# Designing a minibinder against phosphoglycerate dehydrogenase

The target is phosphoglycerate dehydrogenase from Lactobacillaceae.

Target sequence: MLLLSVKALTSENYELLSSYGIDVVTPDTITANQIADIMISYGWDNAIGEKILADPNAKLKWIQAQSAGVDYLPLSLLKARGITVTNASGLKALPIAQTVLSYILYFARGLNVYAMRKHWEPFTNQYLINELPVLIFGTGRIGKQIASHIKAFGGTVYGVNTSGRAVPGFDAVYPISNYQAGLAKARVVVDGLPGTADTADFFDTRFFEQVNQLFLFINIGRGTTLDQDALLSAIDDSRVKFAALDVTTPEPLPKNHPLFERHQILLTQHTSWGEHVNAGRTGGLFRLFEQNLTSFVNDGSFKQNVVNLDKGY

Starting binder: MFVFSLEEQYRRLKKRLARVEKQIAELEGKVARGEPYNEETLKQYRKEAASLRRMMAEVAAKMA

Predicted structure:
């Protein structure tokens, strides 16, 4: 069984794979006659991936994505080929949730004002978390972790998911077909939506026309879900007071992009997943992969993080 | 299914693609004039445009 190691492996990882009879090649060591024999891709490289998917005899069965979002993958083709994708959902839920909390507190406590002051002048238009109800688009692992943090600060948190099914940790959950009921109660919106054809420009002019005095708009999902010009207009019209964007289009943003020029907008350059260097980054992805490895080897089954290729998440 | 019909998904993707194509055209104009430009930004816009075209083709196939 041949595994393509796009993401780095430790010597301990190699030993475990060898114990299952799995041989490893890297992008640097793979030969043309091995392309069709790759059964598992640990991480995804677009160039090698295209060669695999172009080969009618390819044996590829499993892709472990290095990220929670998989919008860069050709999902319809993968479905047609019977290829399973497992994502990295939950790997970075805690650091992302702490980042979301930091965005809320940064603006709520007036830290954005104090960070710019060069003289003594108190700022007293502050909020507590319990004064700023939060609506989170997406009730998966990241959304649940954010909700847990908000509840720990005594806050109110609502969710949006496909069906409106209740999720523990949320005060209420609304179906995406009627998110407006939750939006009417919210002062903070968190975009945790996946990047799919159905979510492209979900947060557009029509969305922002429905808000009046939204305190904070947060995007930690994908840049493709947001019409950034619509957000800029909403801020300029005072329908949205502040925004915090970890994700944008393009990435990187050019240095003269209007998003850098608004004092109301905090940009964190797609680093919300960050934690202290070397803490869990390489080990964390392999541990998620390993959770499925035994079941895959035994009977081709998967225990968790399986992407629904029709939905893209 | 999500809130948006396949026709609405296609319209949203097309509108987004038009915005991205406008950005590409502006940068390609700089290339043609020999002006400084951000190569990485152009690369990323082209990548996004390709992804949007792929999504539009998939949505269109479902409408057929």
């Amino acid at each position: 069984m041949l595994l393509l190691s796009v993401k780095a492996l430790t010597s301990e990882n190699y030993e475990l794979l060898s114990s299952y009879g799995i041989d490893v090649v890297t992008p640097d060591t793979i030969t043309a006659n091995q392309i069709a024999d790759i059964m598992i891709s640990y991480g995804w490289d677009n160039a090698i991936g295209e060669k695999i998917l172009a080969d009618p005899n390819a044996k590829l069965k499993w892709i472990q994505a290095q990220s929670a979002g998989v919008d860069y993958l050709p999902l319809s083709l993968l479905k047609a080929r019977g290829i399973t994708v497992t994502n990295a959902s939950g790997l970075k839920a805690l650091p992302i949730a702490q980042t979301v909390l930091s965005y809320i507190l940064y603006f709520a406590r007036g830290l954005n004002v104090y960070a710019m002051r060069k003289h003594w002048e108190p700022f007293t238009n502050q909020y507590l978390i319990n004064e700023l109800p939060v609506l989170i688009f997406g009730t998966g692992r990241i959304g649940k972790q954010i909700a847990s943090h908000i509840k720990a600060f005594g806050g109110t948190v609502y969710g949006v998911n496909t069906s409106g099914r209740a999720v523990p940790g949320f005060d209420a959950v609304y179906p995406i077909s009627n998110y407006q009921a939750g939006l009417a109660k919210a002062r903070v919106v968190v975009d945790g939506l996946p990047g799919t054809a159905d979510t492209a420009d979900f947060f557009d002019t029509r969305f922002f026309e429905q808000v009046n005095q939204l305190f904070l708009f947060i995007n930690i999902g994908r840049g493709t879900t947001l019409d950034q010009d619509a957000l800029l207009s909403a801020i300029d019209d005072s329908r949205v007071k502040f925004a915090a964007l970890d994700v944008t289009t393009p990435e990187p943003l050019p240095k003269n992009h209007p998003l850098f020029e608004r004092h109301q907008i905090l940009l964190t350059q797609h680093t919300s997943w960050g934690e202290h260097v070397n803490a869990g980054r390489t080990g964390g992805l392999f541990r998620l992969f390993e959770q499925n490895l035994t079941s895959f080897v035994n009977d081709g089954s998967f225990k968790q993080n399986v992407v629904n290729l029709d939905k893209g998440y | 299914m999500f809130v948006f019909s396949l026709e609405e998904q296609y319209r949203r993707l097309k509108k987004r693609l038009a915005r991205v194509e406008k950005q590409i055209a502006e940068l390609e104009g700089k290339v043609a004039r020999g002006e400084p430009y951000n190569e990485e930004t152009l690369k990323q816009y082209r990548k996004e445009a390709a992804s949007l075209r792929r999504m539009m083709a998939e949505v269109a196939a479902k409408m057929a």

All structures and effects here come from comparing computed predictions, and none is measured.

## The first helix and its neighbours

What happens with R to K at position 19 and T to S at position 41? The binder's R19, in its first helix, forms salt bridges with target D201 and D227, while its T41, in the second helix, rests on target P254.

Predicted binding is reduced, so the starting binder remains the parent sequence on which the next step builds. The variant cannot be placed reliably on the target. Lysine may span two carboxylates less well than arginine, but the methyl group lost at position 41 could also matter.

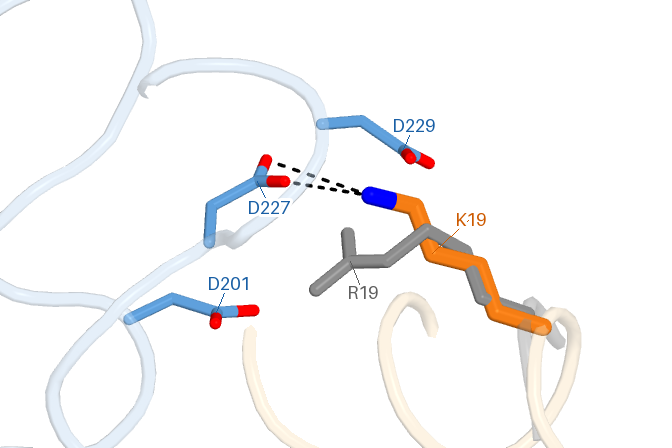
R to K at position 19 near target D201, D227 and D229, with the old side chain gray, the new one orange and target residues blue. The close-ups each come from a single predicted structure, whose polar contacts are dashed; the discussion ignores those that don't recur across predictions.

How does R to M at position 16 fare? Binder R16 lies against target D201 and T224, forms a salt bridge with D201, and hydrogen-bonds to T249 and the L226 backbone.

Predicted binding is essentially unchanged, and the parent sequence keeps arginine. Methionine touches target A200, D201 and T224, while contacts shift along the second helix. Nonpolar packing may make up for the lost polar bonds.

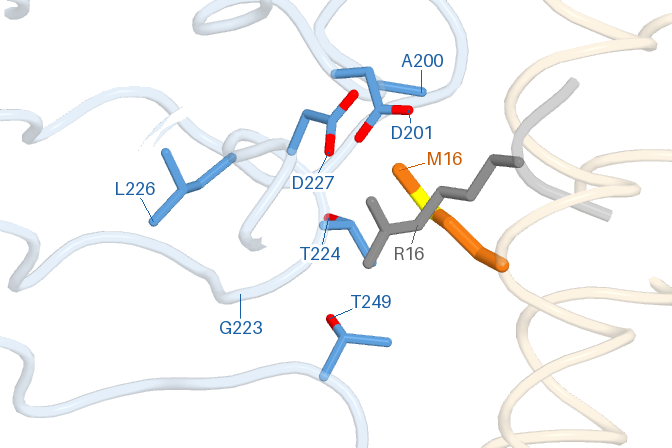
R to M at position 16, among target A200, D201, T224, L226 and T249.

## The N-terminal loop and the first helix

What follows from F to Q at position 2, where the binder's phenylalanine leans on target D198?

This replacement is predicted to improve binding and enters the parent sequence. Binder Q2 makes a backbone hydrogen bond to target D198. A polar residue may suit this acidic spot better than a ring and let the main chain settle against it.

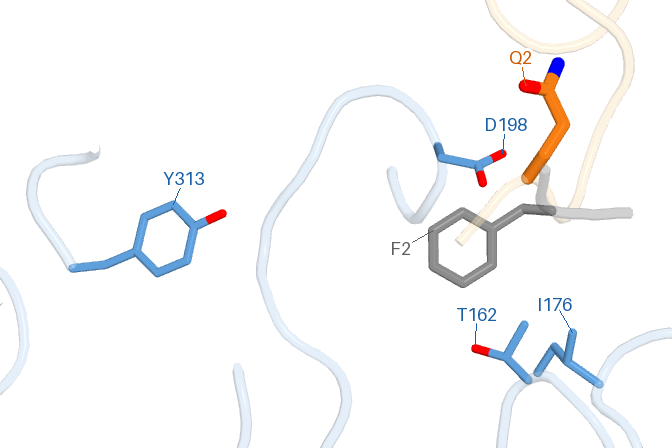
F to Q at position 2, with target T162, I176 and D198.

What is the joint effect of F to Y at position 4, L to D at position 13 and R to F at position 19? Binder F4 touches target F202 and bonds through its backbone to D198. Binder L13 covers target A197, and binder R19 pairs with target D201 and D227.

The variant scores far below the parent sequence and is dropped. It has no dependable modelled position. Adding an acid and removing a base probably suits this acidic surface poorly, though no single replacement can be blamed.

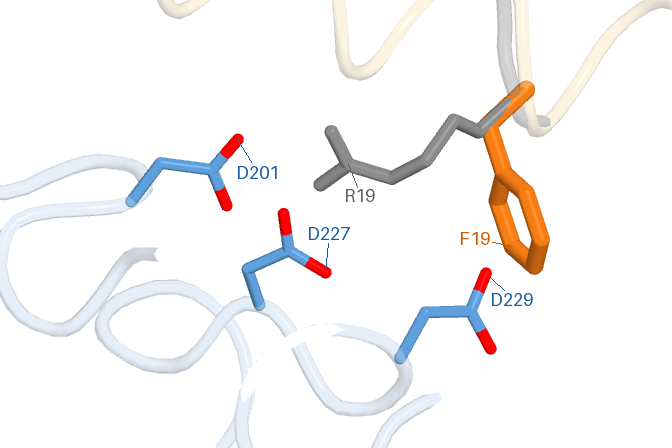
R to F at position 19, with the variant laid onto the earlier pose near target D201, D227 and D229.

What does V to I at position 3 do? The binder's valine sits among target I176, D198 and F202, with a backbone hydrogen bond to D198.

Isoleucine is superior by the score and is carried forward. It keeps those contacts, and binder M1 now reaches target T162. The extra carbon probably fills the hydrophobic patch more fully.

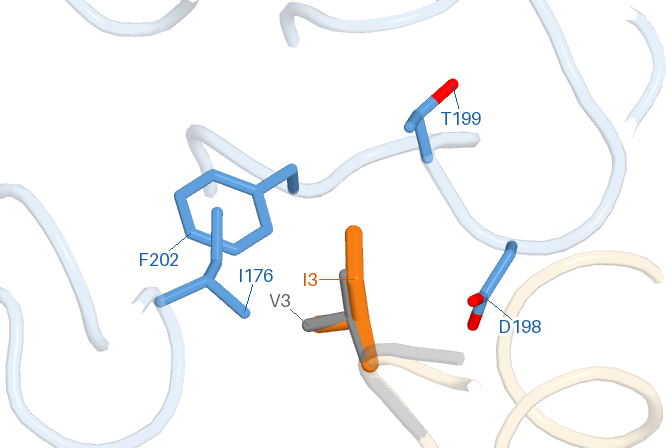
V to I at position 3 beside target I176, D198 and F202, with the old binder laid onto the new pose.

## Around target E251 and D198

How does the complex respond to Q to N at position 44, where the binder's glutamine lies against target E251?

The replacement is predicted to impair binding, so glutamine stays. Asparagine gains a hydrogen bond to the target's E251 backbone, but that may not repay the packing lost by shortening the side chain.

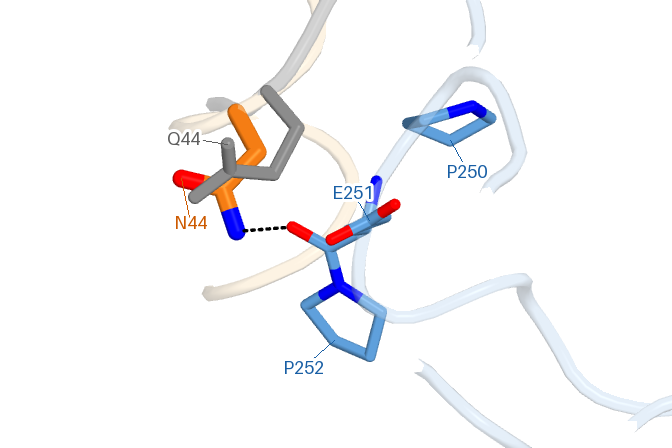
Q to N at position 44, beside target P250, E251 and P252.

What about Q to H at position 9? Binder Q9, in the first helix, both touches and hydrogen-bonds to target D198.

Predicted binding is greatly reduced, and the parent sequence stands. Histidine still touches target D198, but the hydrogen bond disappears, as do those from the backbones of binder I3 and F4. Binder M1 gains one instead. The flexible amide of glutamine appears to hold together a network that the rigid ring cannot.

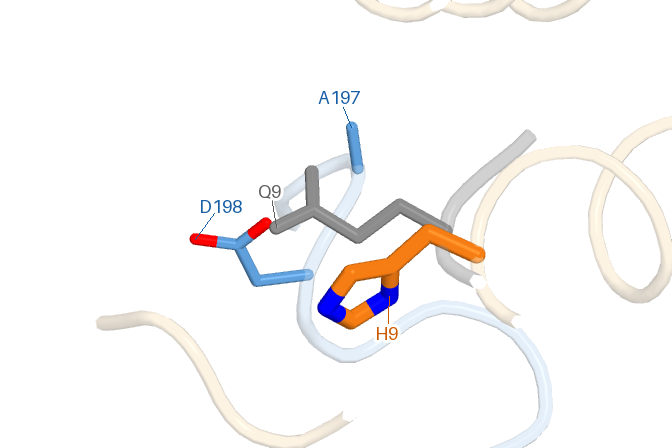
Q to H at position 9, next to target A197 and D198.

What comes of I to K at position 3, N to D at position 38 and Q to Y at position 44? Binder I3 occupies the patch at target I176, D198 and F202. The binder's loop residue N38 grazes target P254, and its Q44 contacts target E251.

The combination is inferior by the score and is set aside. Lysine keeps the backbone bond to target D198 but stops packing against it, aspartate still grazes P254, and tyrosine spreads across target T249, P250 and E251. A charge in the hydrophobic patch may be costly, although this step does not isolate it.

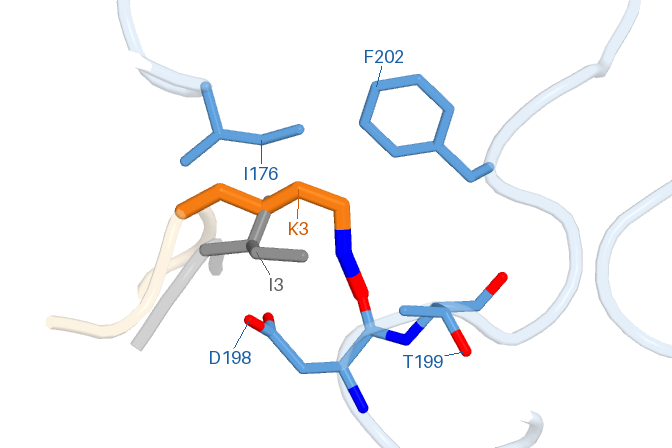
I to K at position 3, among target I176, D198, T199 and F202.

How does I to Y at position 3 fare alone, given isoleucine's contacts with target I176, D198 and F202?

It is predicted to destabilize the complex, and isoleucine is retained. Tyrosine reaches target S177 and Y179 as well as I176 and F202, but keeps only its backbone bond to D198. A compact aliphatic fit seems to matter more than reach.

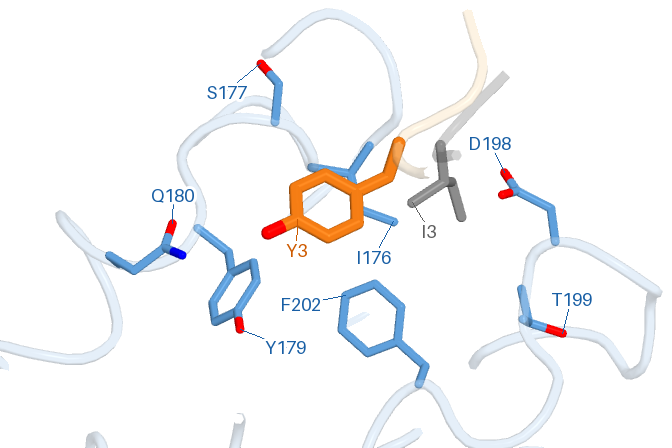
I to Y at position 3, with target I176, S177, Y179, D198 and F202.

## The second helix and the target's proline-rich loop

What results from Q to R at position 44 with Y to M at position 45? The old residues rest on target E251 and P250, respectively.

The pair scores below the parent sequence and is not kept. Arginine only brushes target E251 despite their opposite charges, and methionine stays on P250. Binder R16 and T41 gain hydrogen bonds to the target backbone, but looser packing at position 44 or loss of the ring at 45 may outweigh them.

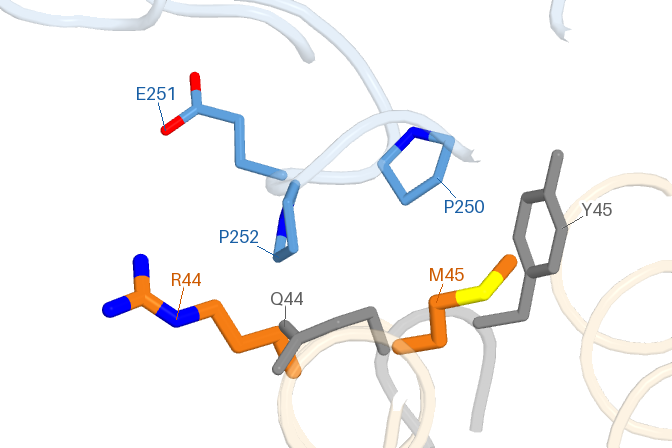
Q to R at position 44 and Y to M at position 45, facing target P250, E251 and P252.

And what of Q to D at position 44, again replacing the glutamine that lies on target E251?

This is predicted to impair binding severely, and it is discarded. Aspartate makes only glancing contact with target P250, E251 and P252. Packing is also lost between binder R16 and target D201, and between binder E40 and target P252. Since the similarly sized asparagine costs less, repulsion from target E251 probably contributes.

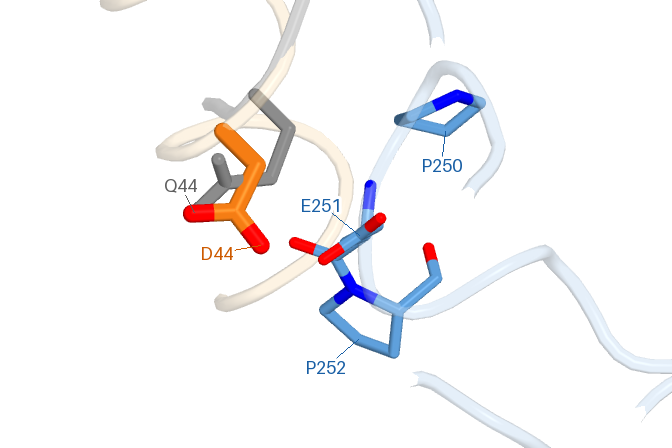
Q to D at position 44, near target P250, E251 and P252.

What happens when N to D at position 38, Q to N at position 44 and L to T at position 52 come together? Binder N38 skims target P254, binder Q44 meets target E251, and binder L52 has no consistent partner on the target.

Predicted binding is improved, and all three join the parent sequence. Binder N44 now lies on target P250, while D38 and T52 make no lasting contact. The binder's L13 gains target A200 and its Y45 gains P254, though its E40 leaves P252. Because asparagine alone is unfavorable, its companions may alter how the helix sits, but the contacts do not show how.

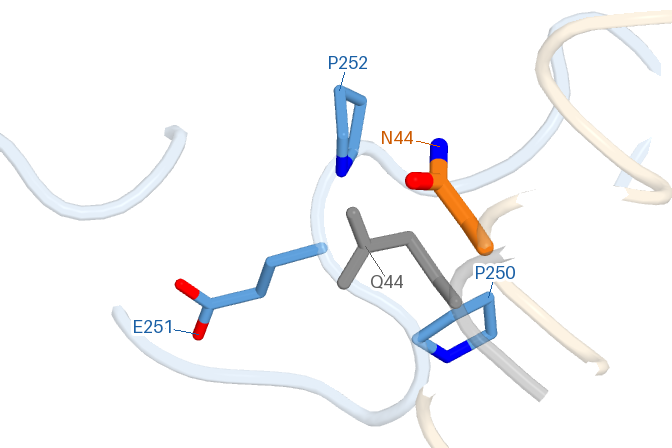
Q to N at position 44, alongside target P250, E251 and P252.

## The centre and flanks of the interface

How do R to M at position 16 and N to Y at position 44 fare together? Binder R16 forms a salt bridge with target D201 and hydrogen bonds with T224, L226 and T249, while binder N44 touches target P250.

The variant is far inferior by the score, so neither is adopted. Methionine merely rests on target A200 and T224, and tyrosine on P250 and E251. Binder R19 loses its packing on target D227, and binder Y45 leaves target P254. Methionine alone is neutral in the starting binder, so the cost may come from tyrosine, the pairing or the changed background.

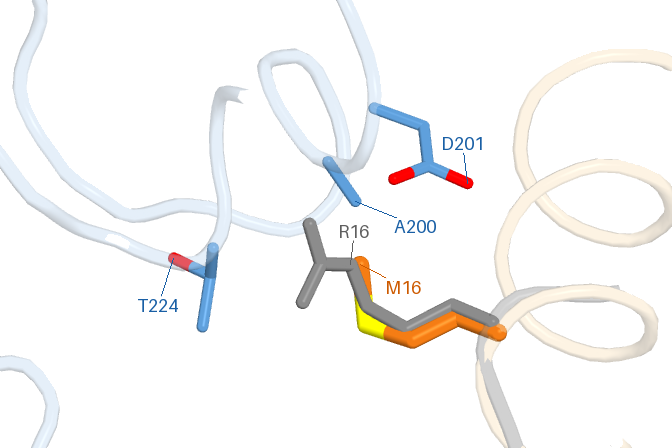
R to M at position 16 near target A200, D201 and T224, with the old binder laid onto the new pose.

What is the effect of M to I at position 1, I to V at position 3 and F to I at position 4? Binder M1 touches target T162. Binder I3 and F4 both contact target D198 and F202, with I3 also on target I176.

The set is predicted to destabilize the complex greatly and is left behind. Positions 1 and 3 keep their partners, but binder I4 loses target F202 and retains only its backbone bond. Losing the aromatic contact plausibly adds to the cost of returning to valine, though the shares are unknown.

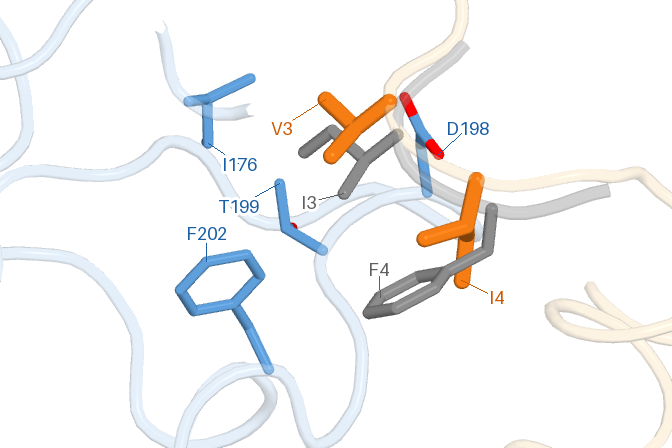
I to V at position 3 and F to I at position 4, with target I176, D198 and F202.

What do T to G at position 41 and E to A at position 48 bring? Binder T41 sits on target P254, and binder E48 on target T249.

The pair scores above the parent sequence and is kept. Both smaller residues hardly reach the target. However, binder R16 now packs against target T249, and binder D38 and N44 hydrogen-bond to the backbones of target K255 and P252, respectively. The salt bridge from binder E8 to target R206 is lost. Less bulk, or less negative charge, may let the helix settle closer.

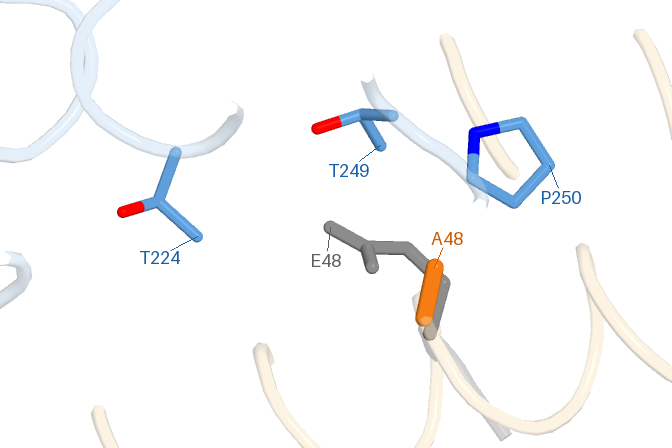
E to A at position 48, near target T224, T249 and P250.

## The interface as a whole

That step gives the best design overall, which scores far above the starting binder and has a confidently predicted interface.

Final binder: MQIFSLEEQYRRLKKRLARVEKQIAELEGKVARGEPYDEEGLKNYRKAAASTRRMMAEVAAKMA

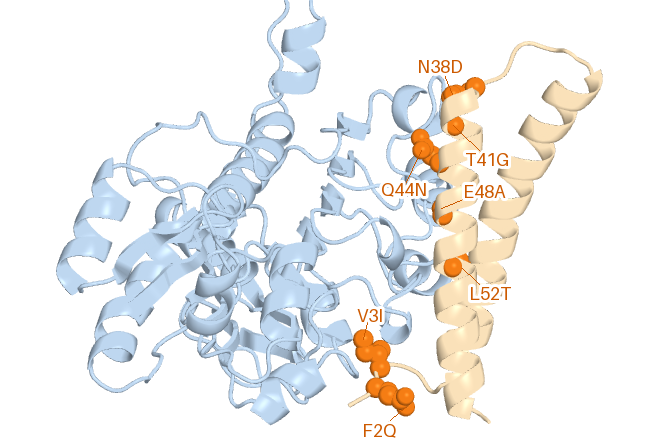
The final complex, with the target pale blue, the binder pale orange and side chains that differ from the start as orange spheres.

In the binder's N-terminal loop, the predictions favor glutamine over phenylalanine at position 2, isoleucine at 3 and probably phenylalanine at 4. The last two cover target F202 and make backbone bonds to target D198, supported by glutamine at binder position 9.

Along the first helix, the favored design has leucine at 13 against target A197 and A200, and arginines at 12, 16 and 19 facing target D201, D204 and D227. Position 12 is untested, and 16 tolerates methionine in the starting binder.

Against target T249 to K255, the predictions favor small residues at binder positions 41 and 48 as a pair, with tyrosine retained at 45. Position 44 does best with a neutral amide, with asparagine preferred only alongside binder D38 and T52.

The clearest things to avoid are aspartate at 44, histidine at 9 and tyrosine at 3. Combinations that remove binder F4 or R19 are also predicted to impair binding.